The target was an MqsA-type zinc finger domain-containing protein from bacteria, possibly a single domain of it.

Target sequence (residues unprefixed): MKYIDEKCAVCGGQMIEKKVEKLLRGGKNMASVNVTAEVCLHCGERFYSPQIIERFEEIELELEREKTQNFQMVGHAFQIAF

Starting antibody Fv (heavy chain H: and light chain L:, each numbered sequentially): VH: QVQLQESGPGLVKPSETLSLTCTVSGGSISRSVSALGWIRQPPGKGLEWIGSIYYSGRTYYNPSLKSRVTISVDTSKNQFSLKMNSMTAADTAVYYCARMKPSDRVRGNGKLTWFVAYWGQGTLVTVSS VL: QSALTQPPSVSGAPGQRVAISCTGSSANIGAGHSVHWYQQLPRTAPKLLIYGNNRRASGVPDRFSGSQSGTSASLVITGLQPEDEADYFCQSQDSGLRVLVFGTGTKVTVL

All structures and binding effects were computed, not measured.

The first trial changed H:serine 32, which grazed Ser49 and Pro50, to histidine, and L:arginine 55, which had no steady contact, to tyrosine. According to the model, binding was likely unaffected, and the parent sequence was kept. The histidine added only glancing contacts with Glu17 and Glu38, and the tyrosine made none.

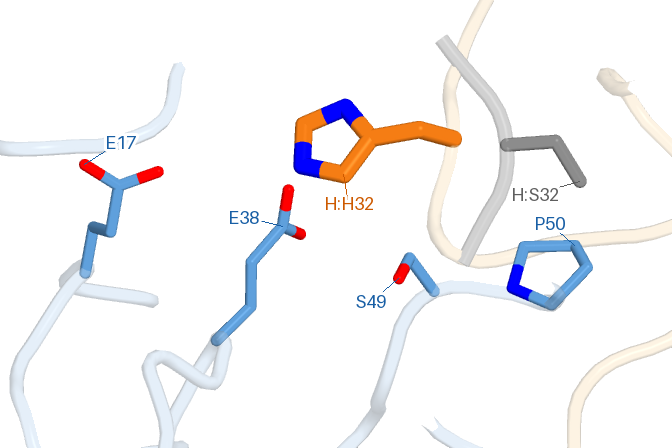
H:serine 32 to histidine beside Glu17, Glu38, Ser49 and Pro50, with the old side chain gray, the new orange and target residues blue. The close-ups each come from a single predicted structure, whose polar contacts are dashed; only those that persist from model to model count as bonds in the text.

The next trial substituted H:arginine 31 to tyrosine and H:leucine 112 to lysine. The arginine had formed a salt bridge with Glu38, and the leucine had packed against Tyr48, Ile53 and Phe56. Judged against the parent sequence, the pair diminished predicted binding and was dropped. No reliable pose emerged; losing a salt bridge or placing a charge in a hydrophobic patch could each have been responsible.

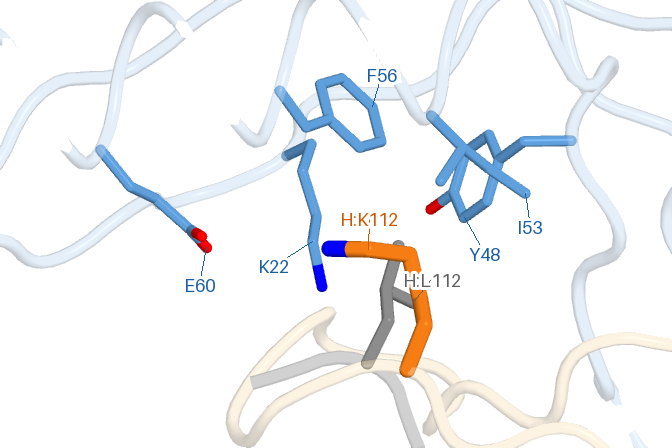
H:leucine 112 to lysine near Tyr48, Ile53 and Phe56.

H:valine 33, which touched Glu38 and Phe47 through Ser49, was then changed to isoleucine, and H:aspartate 104 to tyrosine. The aspartate had paired with Lys22 and hydrogen-bonded to Glu45 and Tyr48. Upon these substitutions, the complex was predicted to form less readily, and both were discarded. The model could not place the antibody confidently, perhaps because a bulky, neutral ring could not reproduce the aspartate's polar network.

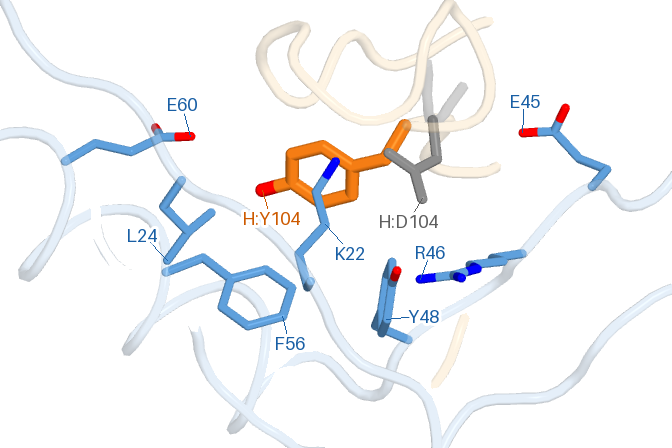
H:aspartate 104 to tyrosine near Lys22, Glu45, Arg46 and Tyr48.

H:glycine 108, whose backbone bonded to Arg25, was changed to serine. Predicted affinity was maintained, and the parent sequence stood. The Arg25 bond disappeared, suggesting that it had contributed little.

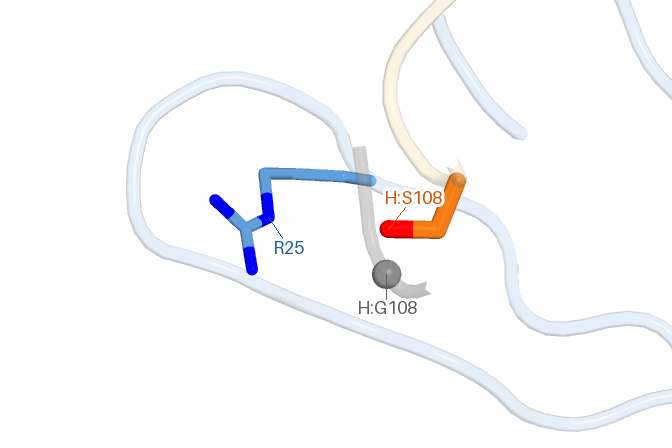
H:glycine 108 to serine near Arg25.

Within the third heavy-chain loop, H:proline 102, which rested on Ile53, was changed to tyrosine, and H:valine 106, without steady contact, to glutamate. The model indicated likely enhanced binding, and both entered the parent sequence. The tyrosine still touched Ile53, and new backbone hydrogen bonds joined it to Tyr48 and H:Asp104 to Arg46. Replacing proline freed an amide hydrogen, which plausibly helped the loop pair with this target strand, although the glutamate, still without contact, may have contributed.

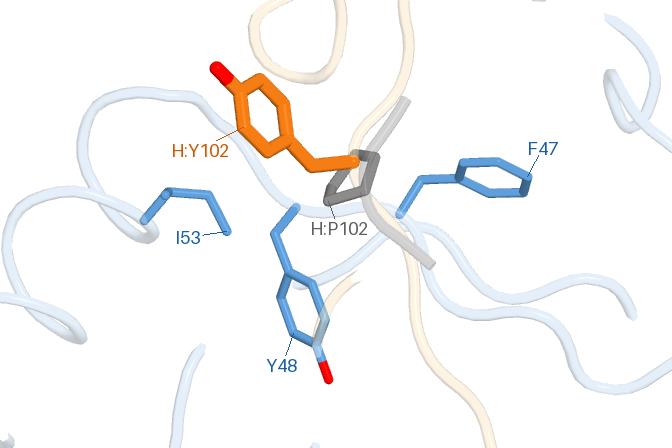
H:proline 102 to tyrosine beside Phe47, Tyr48 and Ile53.

A further trial changed H:arginine 99, the salt-bridge partner of Glu6, to isoleucine, and H:glycine 108, whose backbone now bonded to Lys22 and Leu23, to proline. Relative to the parent sequence, computed binding diminished, and neither was retained. Both positions lost contact, and H:Arg105 lost its bonds to Cys43 and Glu45. The missing charge or a stiffened loop could have explained this.

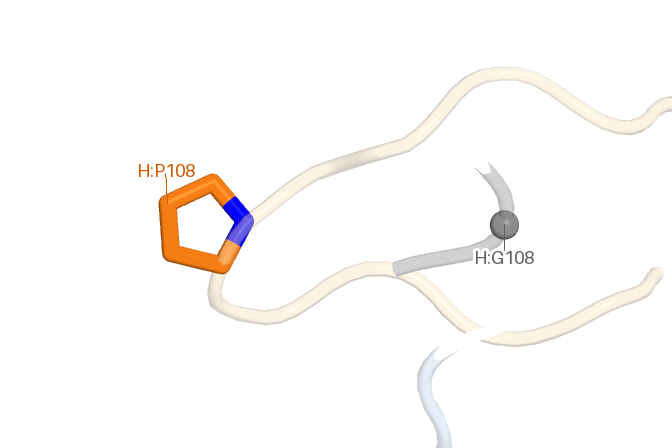
H:glycine 108 to proline, with the old binder laid onto the new pose.

H:valine 33 to isoleucine was tried again, now with H:lysine 101 to leucine. Both old residues touched Phe47, and the lysine also reached Ala9 and paired with Glu6. The modelled complex formed more readily, and the pair was carried forward. Both new side chains packed on Phe47, while H:Trp114 gained Pro50 and Ile53. Better hydrophobic cover of Phe47 may have outweighed the lost salt bridge. The result also pointed to H:aspartate 104 to tyrosine as the earlier liability.

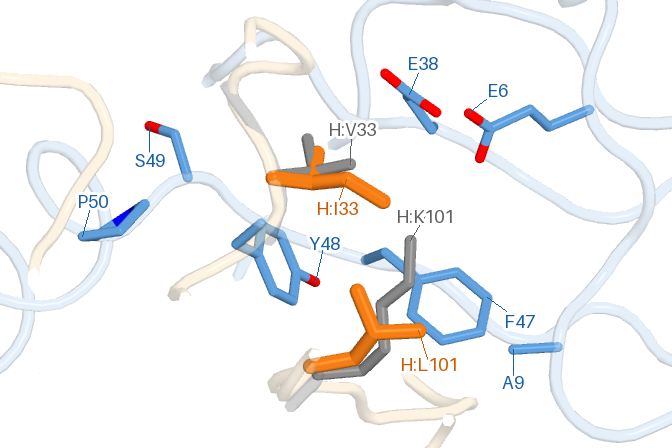
H:valine 33 to isoleucine and H:lysine 101 to leucine near Glu6, Glu38, Phe47 and Tyr48.

Next, H:tyrosine 54, which lay against Pro50, was changed to aspartate, and H:glycine 108, by then without steady contact, to serine. Predicted affinity improved, and both were adopted. The aspartate still touched Pro50, nearby H:Ser56 gained a hydrogen bond to Gln51, and H:Ser108 merely brushed Lys22. Since the serine alone had been neutral earlier, the aspartate was the likelier cause, perhaps by letting its loop settle against the target helix.

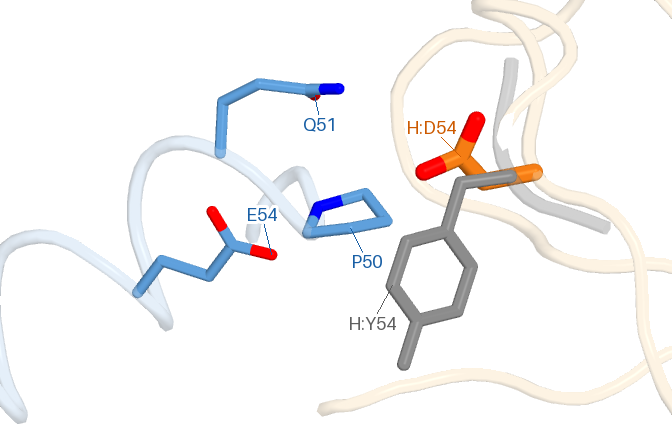
H:tyrosine 54 to aspartate near Pro50, Gln51 and Glu54.

H:arginine 99, still paired with Glu6, was changed to serine, and H:glutamate 106, now resting on Arg46, to tyrosine. By the model's account, binding likely diminished, so the parent sequence remained. Neither replacement held a contact, and the backbone bond from H:Tyr102 to Tyr48 was lost. Each substitution removed a charge complementary to the target, so either might have mattered.

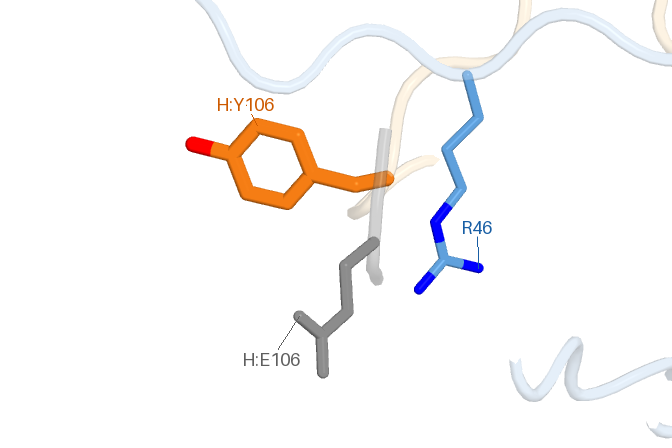
H:glutamate 106 to tyrosine near Arg46.

Another trial combined H:leucine 101 to proline, H:arginine 105 to threonine and L:tyrosine 51 to phenylalanine. The leucine had touched Phe47, the arginine had bonded to Cys43 and Glu45, and the tyrosine had packed on Val10 and hydrogen-bonded to Glu45. Against the parent sequence, predicted binding fell sharply, and the set was rejected. The proline and phenylalanine kept their packing, but the threonine made no contact. Glu45 thus lost two polar partners, a plausible cause, though proline may also have strained the loop.

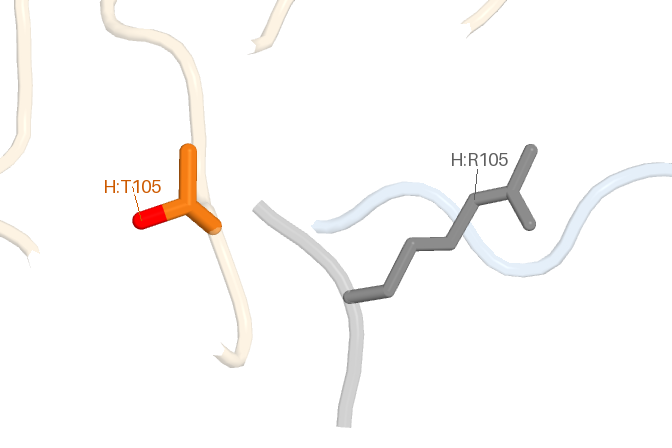
H:arginine 105 to threonine, with the old binder laid onto the new pose.

H:isoleucine 33 to phenylalanine, H:arginine 99 to glycine and H:tyrosine 118 to methionine were tested together. The old residues had engaged, respectively, the patch around Phe47, Glu6 and Ala9. With these substitutions, the complex was expected to form less readily, and none was kept. The pose shifted and all three positions lost contact. The phenylalanine may have been too large, and H:Arg99 had again been removed, though never in isolation.

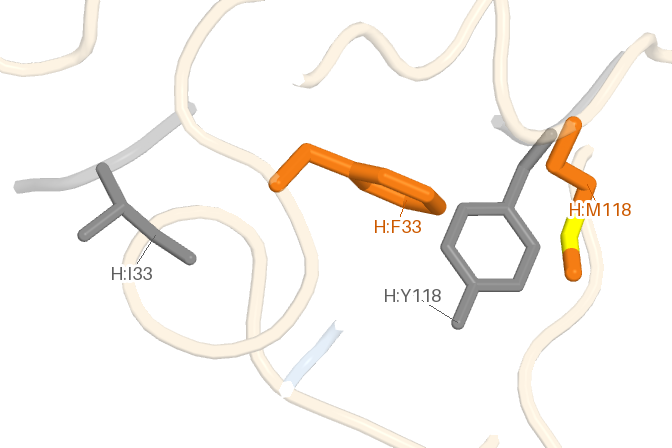
H:isoleucine 33 to phenylalanine and H:tyrosine 118 to methionine, with the old binder laid onto the new pose.

H:aspartate 54, adjoining Pro50, was then changed to methionine alone. Computed affinity worsened greatly, and the aspartate stayed. Methionine still touched Pro50, but the bond between H:Ser56 and Gln51 vanished. As tyrosine had also lacked that bond, the site appeared to prefer a short polar side chain to bulkier packing.

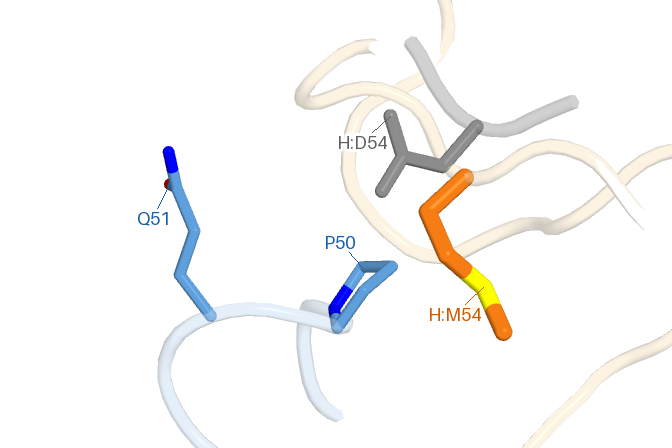
H:aspartate 54 to methionine beside Pro50 and Gln51.

H:arginine 105, which spanned Cys43 to Glu45, was changed to tyrosine, and L:glutamine 93, which skimmed Glu57, to arginine. The model suggested weaker binding, and the pair was set aside. L:Arg93 gained a salt bridge with Glu57, but the tyrosine made only a backbone bond to Glu45. The new charge pair apparently could not repay the loss of H:Arg105.

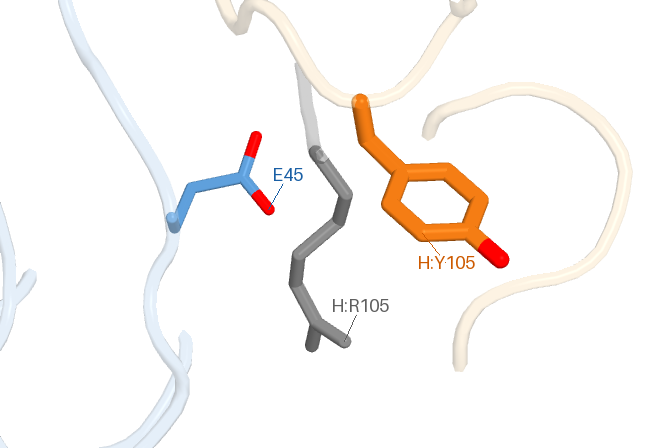
H:arginine 105 to tyrosine near Glu45, with the old binder laid onto the new pose.

In the second light-chain loop, L:alanine 57, which only grazed Val10, was changed to proline. Compared with the parent sequence, this conferred improved predicted binding and was retained. The proline packed against Val10, probably adding hydrophobic contact while steadying the neighboring L:Ser58, whose backbone bonded to that same valine.

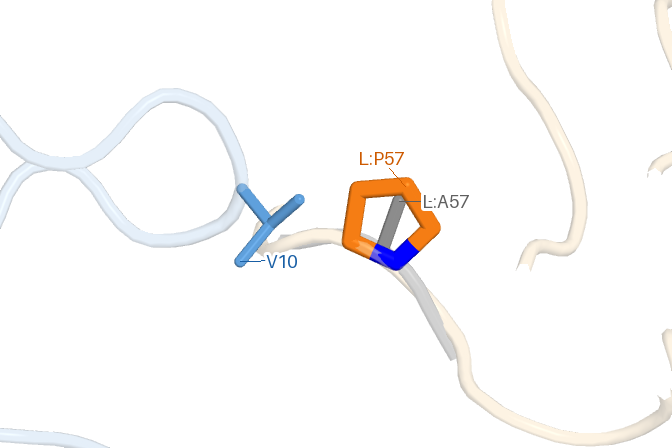
L:alanine 57 to proline beside Val10.

Three residues then lacking steady contact were changed together: H:isoleucine 29 to valine, H:alanine 35 to leucine and H:tryptophan 114 to alanine. Upon these substitutions, the modelled complex formed more readily, and all joined the parent sequence. Only the leucine reached the target, packing on Pro50. Removing the tryptophan may have made room for it, but the contributions were not separated.

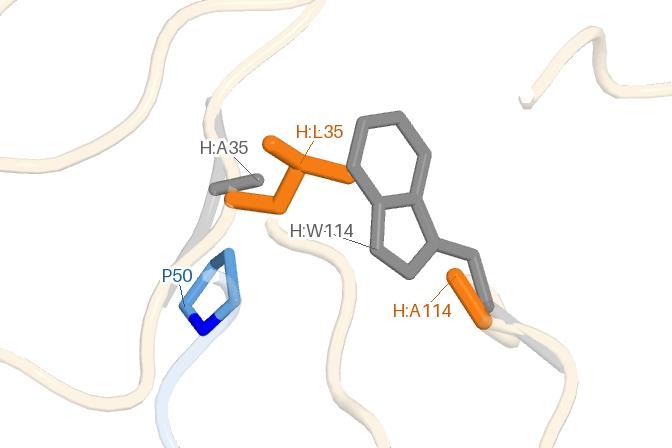
H:alanine 35 to leucine and H:tryptophan 114 to alanine near Pro50.

The following trial made H:serine 103 to glycine, H:tyrosine 118 to glycine and L:serine 58 to glutamate. These residues had contacted, in turn, Glu45 and Phe47, Ala9, and Val10 and Cys11. Expected affinity was maintained, and the parent sequence was left unchanged. The glycines gave up most of their contacts, while the glutamate preserved the backbone bond to Val10. The original side chains seemed dispensable, unless new contacts from H:Asp104 and H:Phe115 compensated.

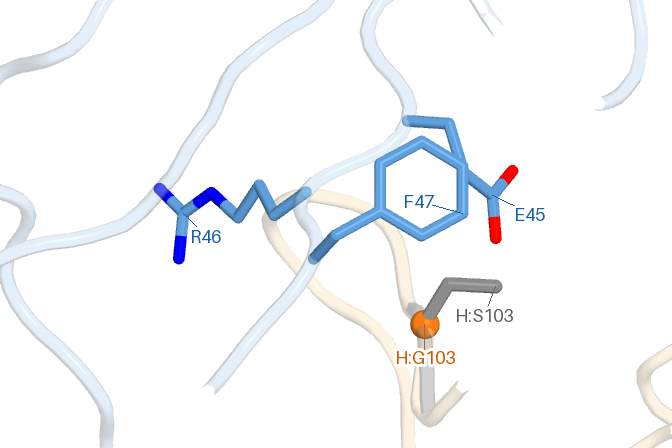
H:serine 103 to glycine beside Glu45, Arg46 and Phe47.

H:aspartate 104, bonded to Lys22, Arg46 and Tyr48, was changed to proline, and H:tyrosine 118, which touched Ala9, to leucine. In the model, binding likely diminished, and both were discarded. The leucine made no contact, while the proline packed on Glu45 and Phe47 without any of the aspartate's bonds. H:Tyr102 also lost its backbone bond. Because glycine had been tolerated at H:118, the proline, lacking both charge and amide hydrogen, was the likelier cause.

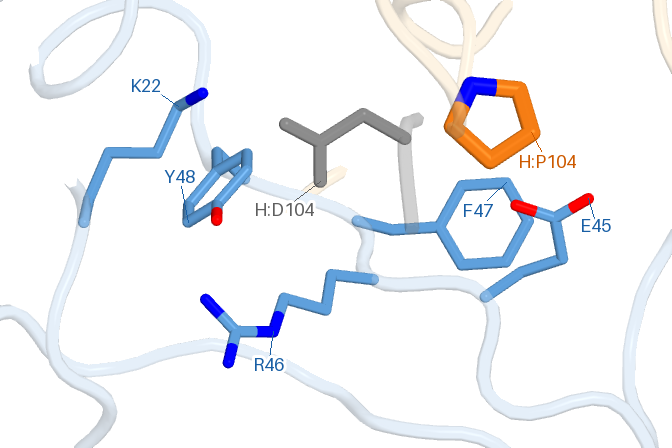
H:aspartate 104 to proline near Lys22, Glu45, Arg46, Phe47 and Tyr48.

The best design was the one that acquired H:Val29, H:Leu35 and H:Ala114, and it was predicted to bind far better than the starting antibody.

Final sequence: VH: QVQLQESGPGLVKPSETLSLTCTVSGGSVSRSISLLGWIRQPPGKGLEWIGSIDYSGRTYYNPSLKSRVTISVDTSKNQFSLKMNSMTAADTAVYYCARMLYSDRERSNGKLTAFVAYWGQGTLVTVSS VL: QSALTQPPSVSGAPGQRVAISCTGSSANIGAGHSVHWYQQLPRTAPKLLIYGNNRRPSGVPDRFSGSQSGTSASLVITGLQPEDEADYFCQSQDSGLRVLVFGTGTKVTVL

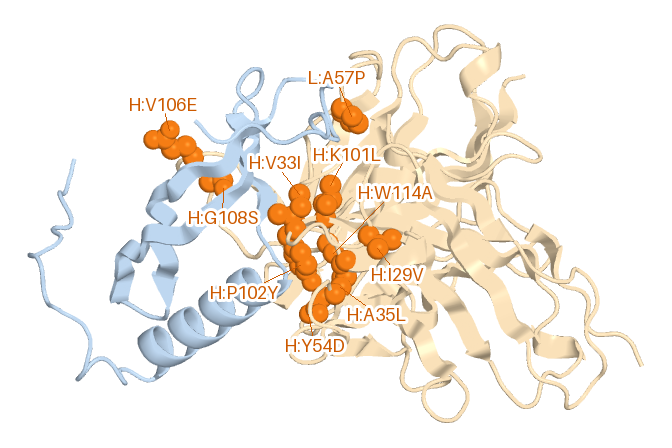
The whole final complex, with the target pale blue, the binder pale orange and side chains differing from the start as orange spheres.

Overall, the predictions favored a heavy-chain loop that paired backbone to backbone with Arg46 and Tyr48, through H:Asp104 and H:Tyr102. Around it, they favored complementary charges: H:Asp104 for Lys22, H:Arg105 for Glu45, H:Arg99 for Glu6 and H:Arg31 for Glu38, although each was varied only alongside other positions. Medium-sized nonpolar side chains suited the hydrophobic surfaces, with H:Ile33 and H:Leu101 on Phe47, H:Leu112 on Tyr48 and Ile53, H:Leu35 on Pro50 and L:Pro57 on Val10. A short polar residue was preferred at H:54, where aspartate hydrogen-bonded to Gln51 in the final model. The changes to avoid, on these predictions, were bulk at H:54, proline in the strand-pairing segment, a charge at H:112 and removal of the charged anchors.